# Nanobody substitutions against a MarR family transcriptional regulator

The target is a MarR family transcriptional regulator.

Target sequence: MSLSLREVSQLLCQLKVLDQKITKVFEEQVGLSLTRYELLMILKERQPCLQTEIQEHLKIDSGAVTRHLKILEEKQYVTRQRNPENNREVLVHLTEKAQQELQQCTAKQQTVTEIIPSTFTKDDCRQLKELLTKLDQSITTKEV

Starting nanobody, numbered sequentially along the chain: EVQLVESGGGLVQAGGSLRLSCVASGIIIRDNLIAWYRQPPGNERDWVATIFGSIKNYADSVKGRFTVSRDNAKNTLYLQMNSLEPEDTATYYCWDPRRHIWGQGTLVTVSS

Backbone model:
Amino acid sequence: MSLSLREVSQLLCQLKVLDQKITKVFEEQVGLSLTRYELLMILKERQPCLQTEIQEHLKIDSGAVTRHLKILEEKQYVTRQRNPENNREVLVHLTEKAQQELQQCTAKQQTVTEIIPSTFTKDDCRQLKELLTKLDQSITTKEV
Amino acid sequence: EVQLVESGGGLVQAGGSLRLSCVASGIIIRDNLIAWYRQPPGNERDWVATIFGSIKNYADSVKGRFTVSRDNAKNTLYLQMNSLEPEDTATYYCWDPRRHIWGQGTLVTVSS
Repeated sequence: MSLSLREVSQLLCQLKVLDQKITKVFEEQVGLSLTRYELLMILKERQPCLQTEIQEHLKIDSGAVTRHLKILEEKQYVTRQRNPENNREVLVHLTEKAQQELQQCTAKQQTVTEIIPSTFTKDDCRQLKELLTKLDQSITTKEV
Repeated sequence: EVQLVESGGGLVQAGGSLRLSCVASGIIIRDNLIAWYRQPPGNERDWVATIFGSIKNYADSVKGRFTVSRDNAKNTLYLQMNSLEPEDTATYYCWDPRRHIWGQGTLVTVSS
């Protein structure tokens, strides 16, 4: 069974509007944009990272990564060191300040409930993630 | 194929020292970004130290006590651990971030 073009467009618009709503609430509750939070979590899990690897993980352009890293560096959440043997390679580490602030964010159960209220259950979240993964994998497989 | 093999772990008393080794094959240590991690019992892996060219970085908890170095002729990365504390008890790993390769780990136990 296939969707009509109108049904596809309505679905995509719904995803766009929902994305904007959730990311705005996320930033208000967490104190970091979703992108900068994800950037810091990548470093927490996998540091040290090259700036290009961060770009690949976030799937945003190099200018955007640079702007985010400059903001985070000014806040003393990351350190950046340029490889003296290759000017294009920039090494990024997470600071202890950032680790402490991330720990505070993740410890606040109230924050999670205010982003996705408990009326949208854990089971609802799991099903949504499965459907999003399924759709994403279907699109990726067709490109090959 | 790239492999990282850690060694040098063991039992040591608090205040003691150990030197860990990470022997690489399939890559040249001099040209690569390599990090030390540790996993305390029942906990997640924590970053310990990084070596990248002439750049050396350390987690605050080990700064001044641990030193990374390498021997390019032996293609080996070292972690010199001094003034060991019971909190340093963990399995220590080499990590290649670019290739997403972990070594098998070497257990360090620091007794009081």

All structures and binding effects here are computer predictions rather than measurements.

## Design 1: P97I, R98S

The P97I/R98S variant is predicted to be a weaker binder than the starting nanobody. In the original CDR3, Pro97 rests against the target's Pro48, and Arg98 forms a salt bridge with its Glu89. Serine has neither the charge nor the reach for that bridge, a plausible cost, but the variant cannot be placed reliably on the target. The start remains the working design.

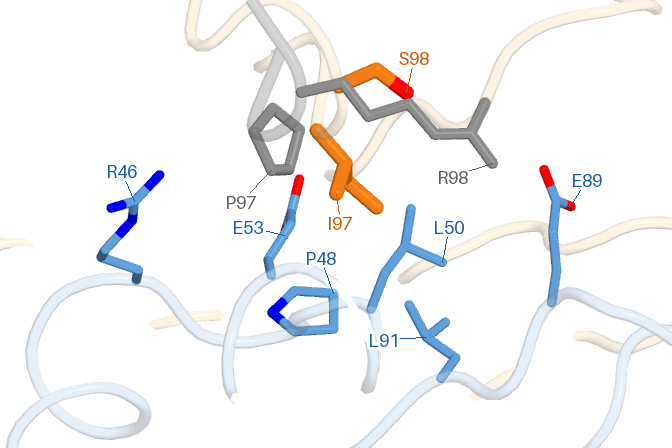
P97I and R98S near the target's Pro48 and Glu89, with old side chains in gray, new ones in orange and target residues in blue. Only one of the repeated predictions is pictured each time, with dashes for its possible hydrogen bonds; the text goes by what most predictions agree on, which may be fewer bonds.

## Design 2: N57R, R98L

Taken together, N57R and R98L appear to strongly disfavor predicted binding. Asn57 in CDR2 hydrogen-bonds to the target's Gln81 and touches its His93, and arginine may be too long for that spot. Leucine at 98 cannot pair with the target's Glu89. With no dependable model of the complex, both explanations are guesses. Neither substitution is kept.

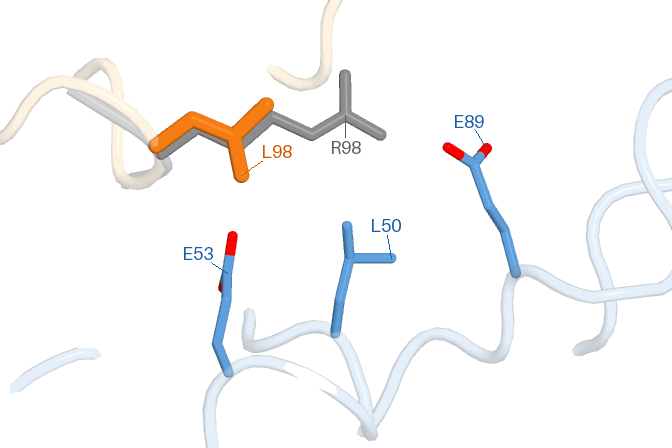
R98L overlaid on the earlier pose, near the target's Leu50, Glu53 and Glu89.

## Design 3: T50M, F52N, R98V, H100D

Once T50M, F52N, R98V and H100D are made, the binder is expected to grip the target far more loosely. No credible pose emerges, but a lot has been given up. In CDR2, Thr50 hydrogen-bonds to the target's His93, while Phe52 covers its Leu50, Asn83, Glu89 and Leu91. In CDR3, Arg98 supplies the salt bridge and His100 hydrogen-bonds to the target's Arg46. Any of these could matter, and the set is discarded.

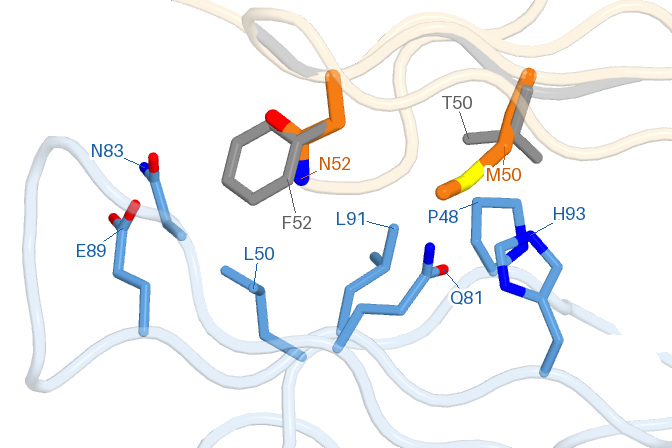
F52N and T50M overlaid on the earlier pose, with the target's Pro48, Leu50, Leu91 and His93.

## Design 4: L33M, S54F, N57S, R98G

When L33M, S54F, N57S and R98G enter the working design, predicted binding declines sharply. Leu33 in CDR1 normally sits against the target's Pro48 and Leu91, and Ser54 in CDR2 only grazes its Pro84. The variant also shortens residue 57 and removes the Arg98 side chain altogether. Its placement is too uncertain to assign blame, though losing the arginine is common to every design so far. The working design stands.

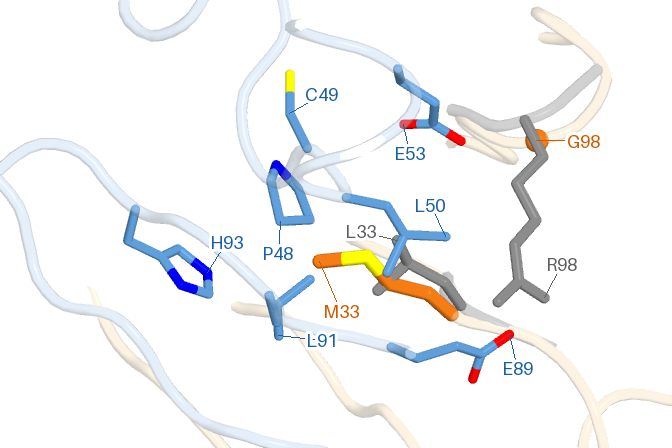
L33M and R98G overlaid on the earlier pose, near the target's Pro48, Glu89 and Leu91.

## Design 5: L33I, N57V

With L33I and N57V, the binder's predicted affinity climbs. Ile33 keeps the target's Leu91 and trades its Pro48 for its Leu50, which the binder's Phe52 lets go. Val57 gives up the hydrogen bond to the target's Gln81 but lies against both Gln81 and His93, so that bond seems dispensable. The binder's Trp95 also gains a hydrogen bond to the backbone of the target's Gln47.

Compact, branched side chains may fit well against these target strands, although the two effects cannot be separated. This becomes the working design.

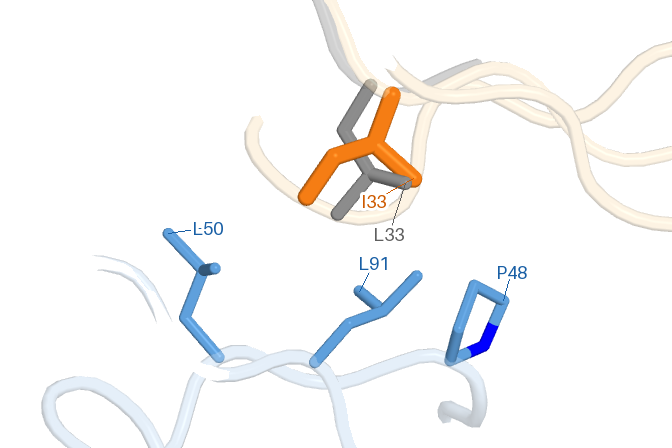
L33I beside the target's Pro48, Leu50 and Leu91.

## Design 6: I33L, V57I

The binder bearing I33L and V57I is predicted to underperform the working design. Leu33 returns to the target's Pro48 and Leu91, handing its Leu50 back to the binder's Phe52. Ile57 touches the same partners as valine, so the extra carbon reaches nothing new. This fits a preference for isoleucine at 33, valine at 57, or both, and those residues stay.

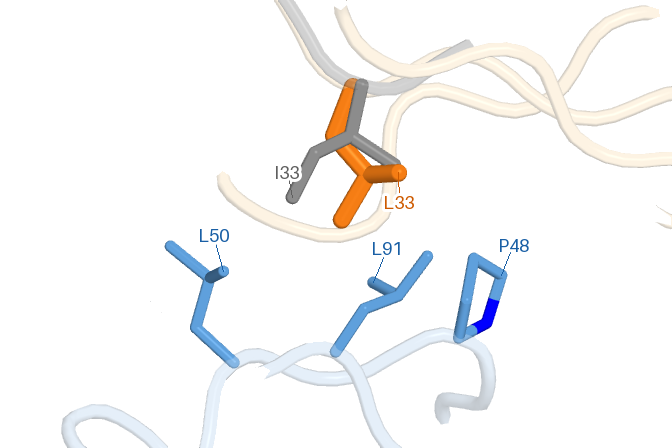
I33L beside the target's Pro48, Leu50 and Leu91.

## Design 7: F52E, G53S

The F52E/G53S variant is modelled as a much weaker binder. Phe52 lies across the target's Asn83, Glu89 and Leu91, so glutamate would put a negative charge beside another acid and a greasy leucine. The binder's Gly53 has no steady contact, though replacing it could restrict the CDR2 backbone. No trustworthy pose is available to check either idea, and both substitutions are dropped.

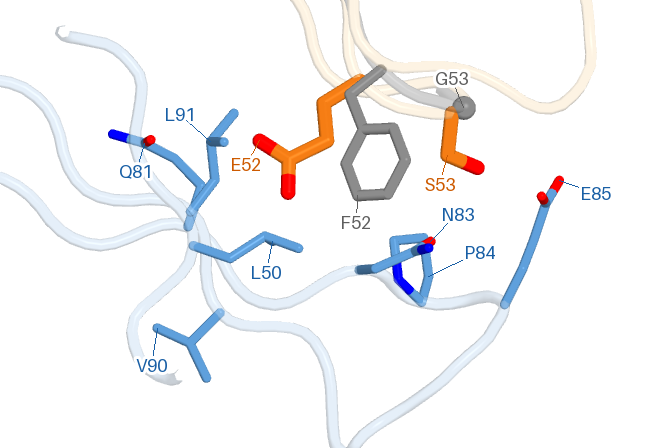
F52E and G53S overlaid on the earlier pose, near the target's Asn83, Pro84 and Leu91.

## Design 8: F52I, H100A

As a pair, F52I and H100A appear to favor binding in the prediction. Ile52 keeps the target's Asn83 and Leu91 and exchanges Glu89 for Gln81, so an aromatic ring is evidently not required. Ala100 loses the hydrogen bond to the target's Arg46 and only brushes it.

Elsewhere, the binder's Trp95 gains a hydrogen bond to the Arg46 backbone, and the salt bridge from Arg98 to Glu89 is picked up in this model. The binder's Ile33 and Ala35 ease away from the target's Leu50 and Pro48, respectively. Isoleucine may leave more room around Glu89, but neither substitution is tested alone. Both carry forward.

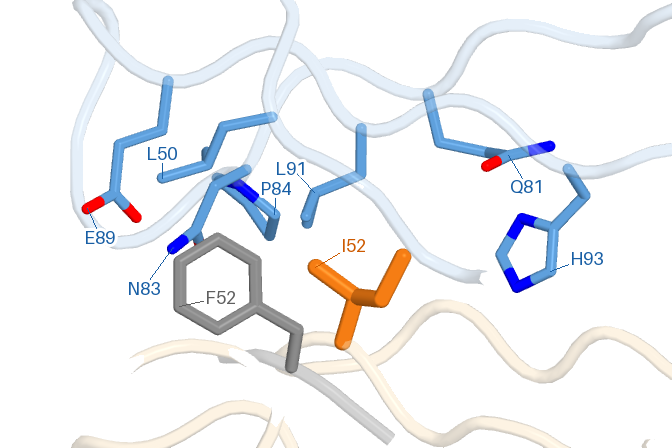
F52I among the target's Gln81, Asn83, Glu89 and Leu91.

## Design 9: D31K, N32S, W95Y, A100H

Once D31K, N32S, W95Y and A100H are made, the binder is expected to hold the target more tightly. CDR1 positions 31 and 32 have no steady contact before or after. In CDR3, Tyr95 loses tryptophan's backbone hydrogen bond and just skims the target's Arg46 and Gln47. The restored His100 leans on Arg46 and now hydrogen-bonds to the target's Glu53.

That new bond is the most visible gain, and the smaller residue at 95 might help histidine reach it, but this is inference. All four join the working design.

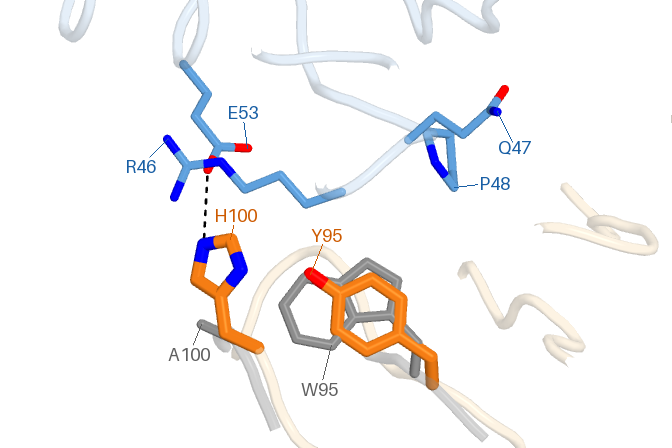
W95Y and A100H near the target's Arg46, Gln47 and Glu53.

## Design 10: A35V, T50A, I52R, V57A

When A35V, T50A, I52R and V57A are introduced, predicted binding falls steeply. Ala35 in CDR1 had only a glancing contact with the target's Pro48. Alanines at 50 and 57 remove the hydrogen bond to its His93 and trim the packing around it, while Arg52 brings a long, charged chain toward its Leu91. Disruption of the CDR2 surface is a reasonable guess, since the complex cannot be modelled with confidence. None is retained.

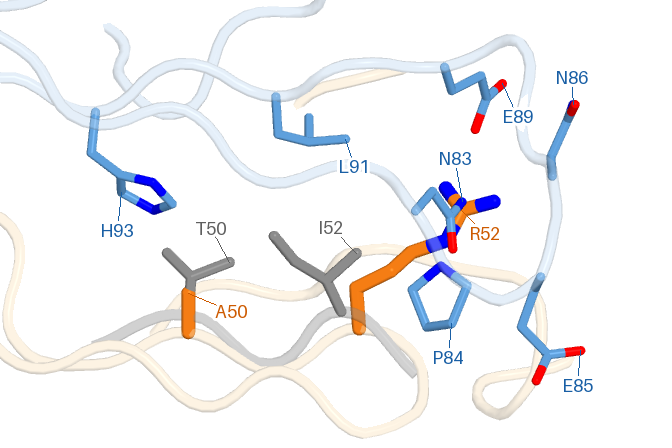
I52R and T50A overlaid on the earlier pose, with the target's Asn83, Glu89, Leu91 and His93.

## Design 11: I28D, I34L

With I28D and I34L, predicted affinity is roughly preserved. Neither CDR1 position makes steady contact with the target in either version, which probably explains why even a new charge at 28 is tolerated. The working design is unchanged.

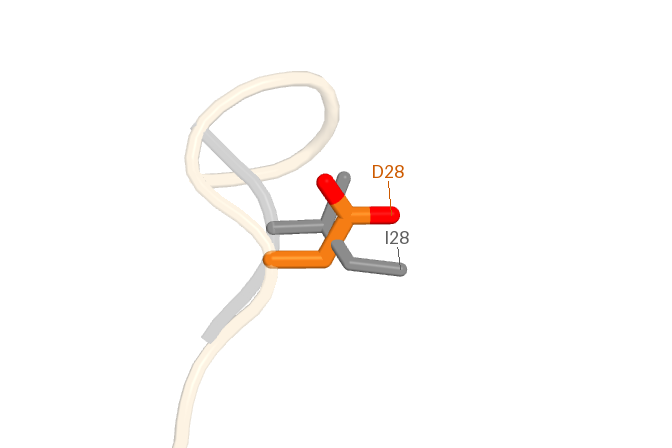
I28D, with no target residue close enough to draw.

## Design 12: K31Y, I33V, T50N, R98K

The binder bearing K31Y, I33V, T50N and R98K is predicted to fall short of the working design. Locally, things look reasonable. Tyr31 reaches the target's Glu85, Val33 keeps its Leu91, and Lys98 preserves the Glu89 salt bridge while touching its Leu50. Asn50 still contacts the target's Pro48 and hydrogen-bonds to its His93, though it no longer packs against that ring.

However, the binder's Ile55 loses the target's Gln81 and Pro84, Val57 also loses Gln81, and framework Asp60 approaches the like-charged target residue Glu96. The looser CDR2 and that repulsion may outweigh the gains, including a hydrogen bond from His100 to the target's Arg46. The set is not kept.

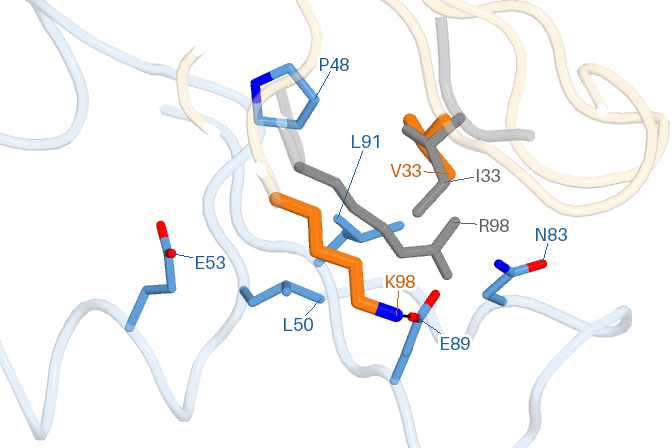
R98K and I33V near the target's Leu50, Glu89 and Leu91.

## Design 13: I52Y, Y95P

The I52Y/Y95P variant is a far weaker binder by prediction. Tyr52 keeps the target's Leu91 and hydrogen-bonds to its Glu89, but leaves Gln81 and Asn83. Pro95 has no steady contact. CDR3 loses both the Arg98 salt bridge to Glu89 and the His100 bond to the target's Glu53, and Asp60 again nears its Glu96.

Tyrosine may compete with Arg98 for Glu89, or proline may distort CDR3. Added contacts from Ile33 to the target's Leu50 and Ile55 to its Asn83 do not compensate, and the working design stays.

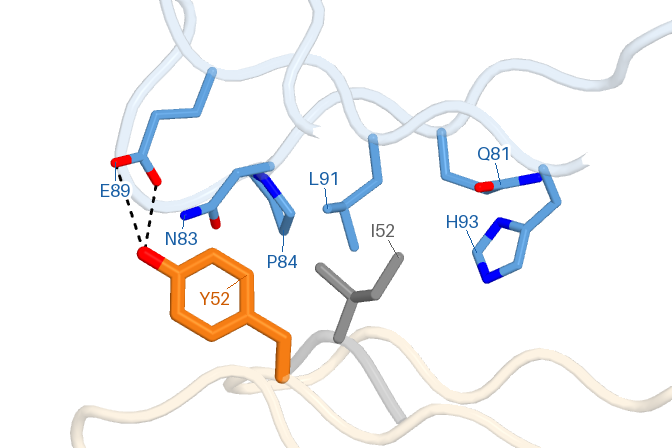
I52Y among the target's Gln81, Asn83, Glu89 and Leu91.

## Design 14: I33L, V57N, R98K, H100Q

In combination, I33L, V57N, R98K and H100Q appear to heavily disfavor predicted binding. The first two undo design 5, while the others alter the binder's links to the target's Glu89, Arg46 and Glu53. Each looks modest, but together they may weaken too many anchors at once. The model settles on no convincing pose, and all four are left behind.

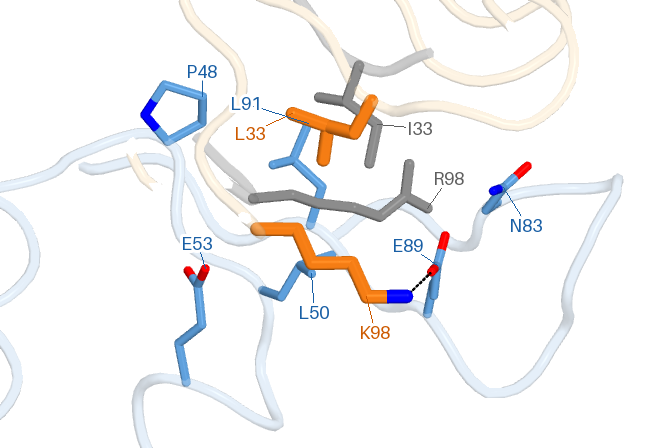
R98K and I33L overlaid on the earlier pose, near the target's Pro48, Glu89 and Leu91.

## Design 15: Y95W, H100R

Once Y95W and H100R are made, the binder is expected to grip about as tightly as the working design. Trp95 regains its contact and backbone hydrogen bond with the target's Arg46. Arg100 forms a salt bridge with the target's Glu53, but also brings positive charge close to Arg46. The gains and the repulsion may cancel, and neither substitution is adopted.

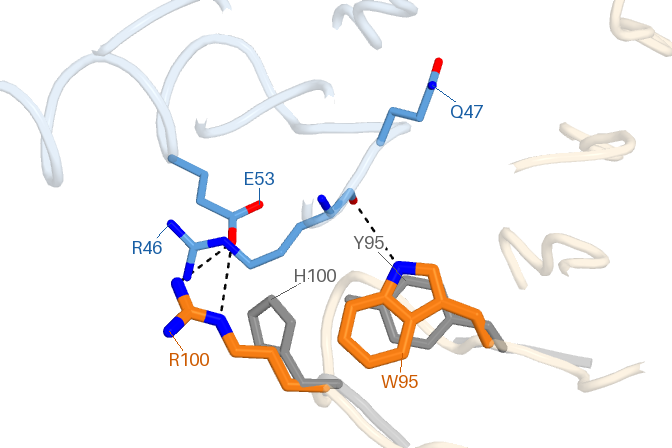
H100R and Y95W beside the target's Arg46, Gln47 and Glu53.

## What the predictions favor

Design 9 is the best overall, carrying D31K, N32S, L33I, F52I, N57V and W95Y relative to the start. Its predicted binding is far better than the starting nanobody's, and its modelled interface is moderately confident.

Final sequence: EVQLVESGGGLVQAGGSLRLSCVASGIIIRKSIIAWYRQPPGNERDWVATIIGSIKVYADSVKGRFTVSRDNAKNTLYLQMNSLEPEDTATYYCYDPRRHIWGQGTLVTVSS

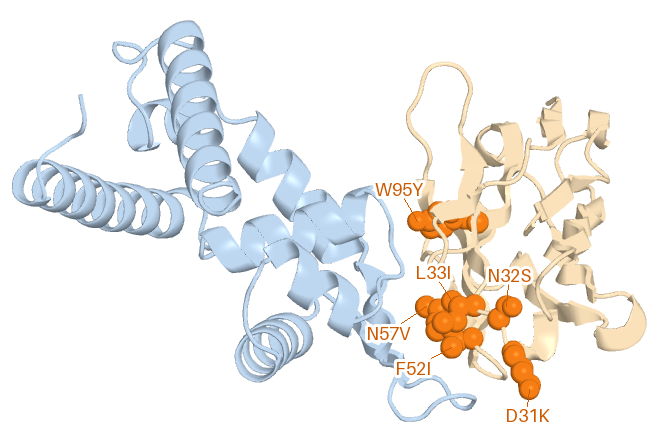
The final complex, with the target in pale blue, the binder in pale orange and side chains that differ from the start as orange spheres.

Substitutions always come in groups here, so preferences at single positions are inferences. Against the target's strand residues Gln81, Leu91 and His93, the predictions favor compact, branched hydrophobic side chains: Ile33, Ile52 and Val57, supported by Ile55. The binder's Thr50 adds a small polar group that hydrogen-bonds to His93. Framework Tyr37 and Trp47, never varied, hold the target's Gln47, with Tyr37 bonding to its backbone, and Pro97 meets the neighboring Pro48.

In CDR3, the predictions favor Arg98 opposite the target's Glu89. Every design replacing it fares worse, even with lysine. Position 100 suits histidine, which can bond to the target's Glu53 without a full positive charge beside its Arg46, although arginine is tolerated alongside Trp95. Tyrosine and tryptophan are both workable at 95.

The models argue against charged or polar residues at binder position 52, proline at 95, and combinations that pull CDR2 off the target's Gln81 or bring Asp60 toward its Glu96.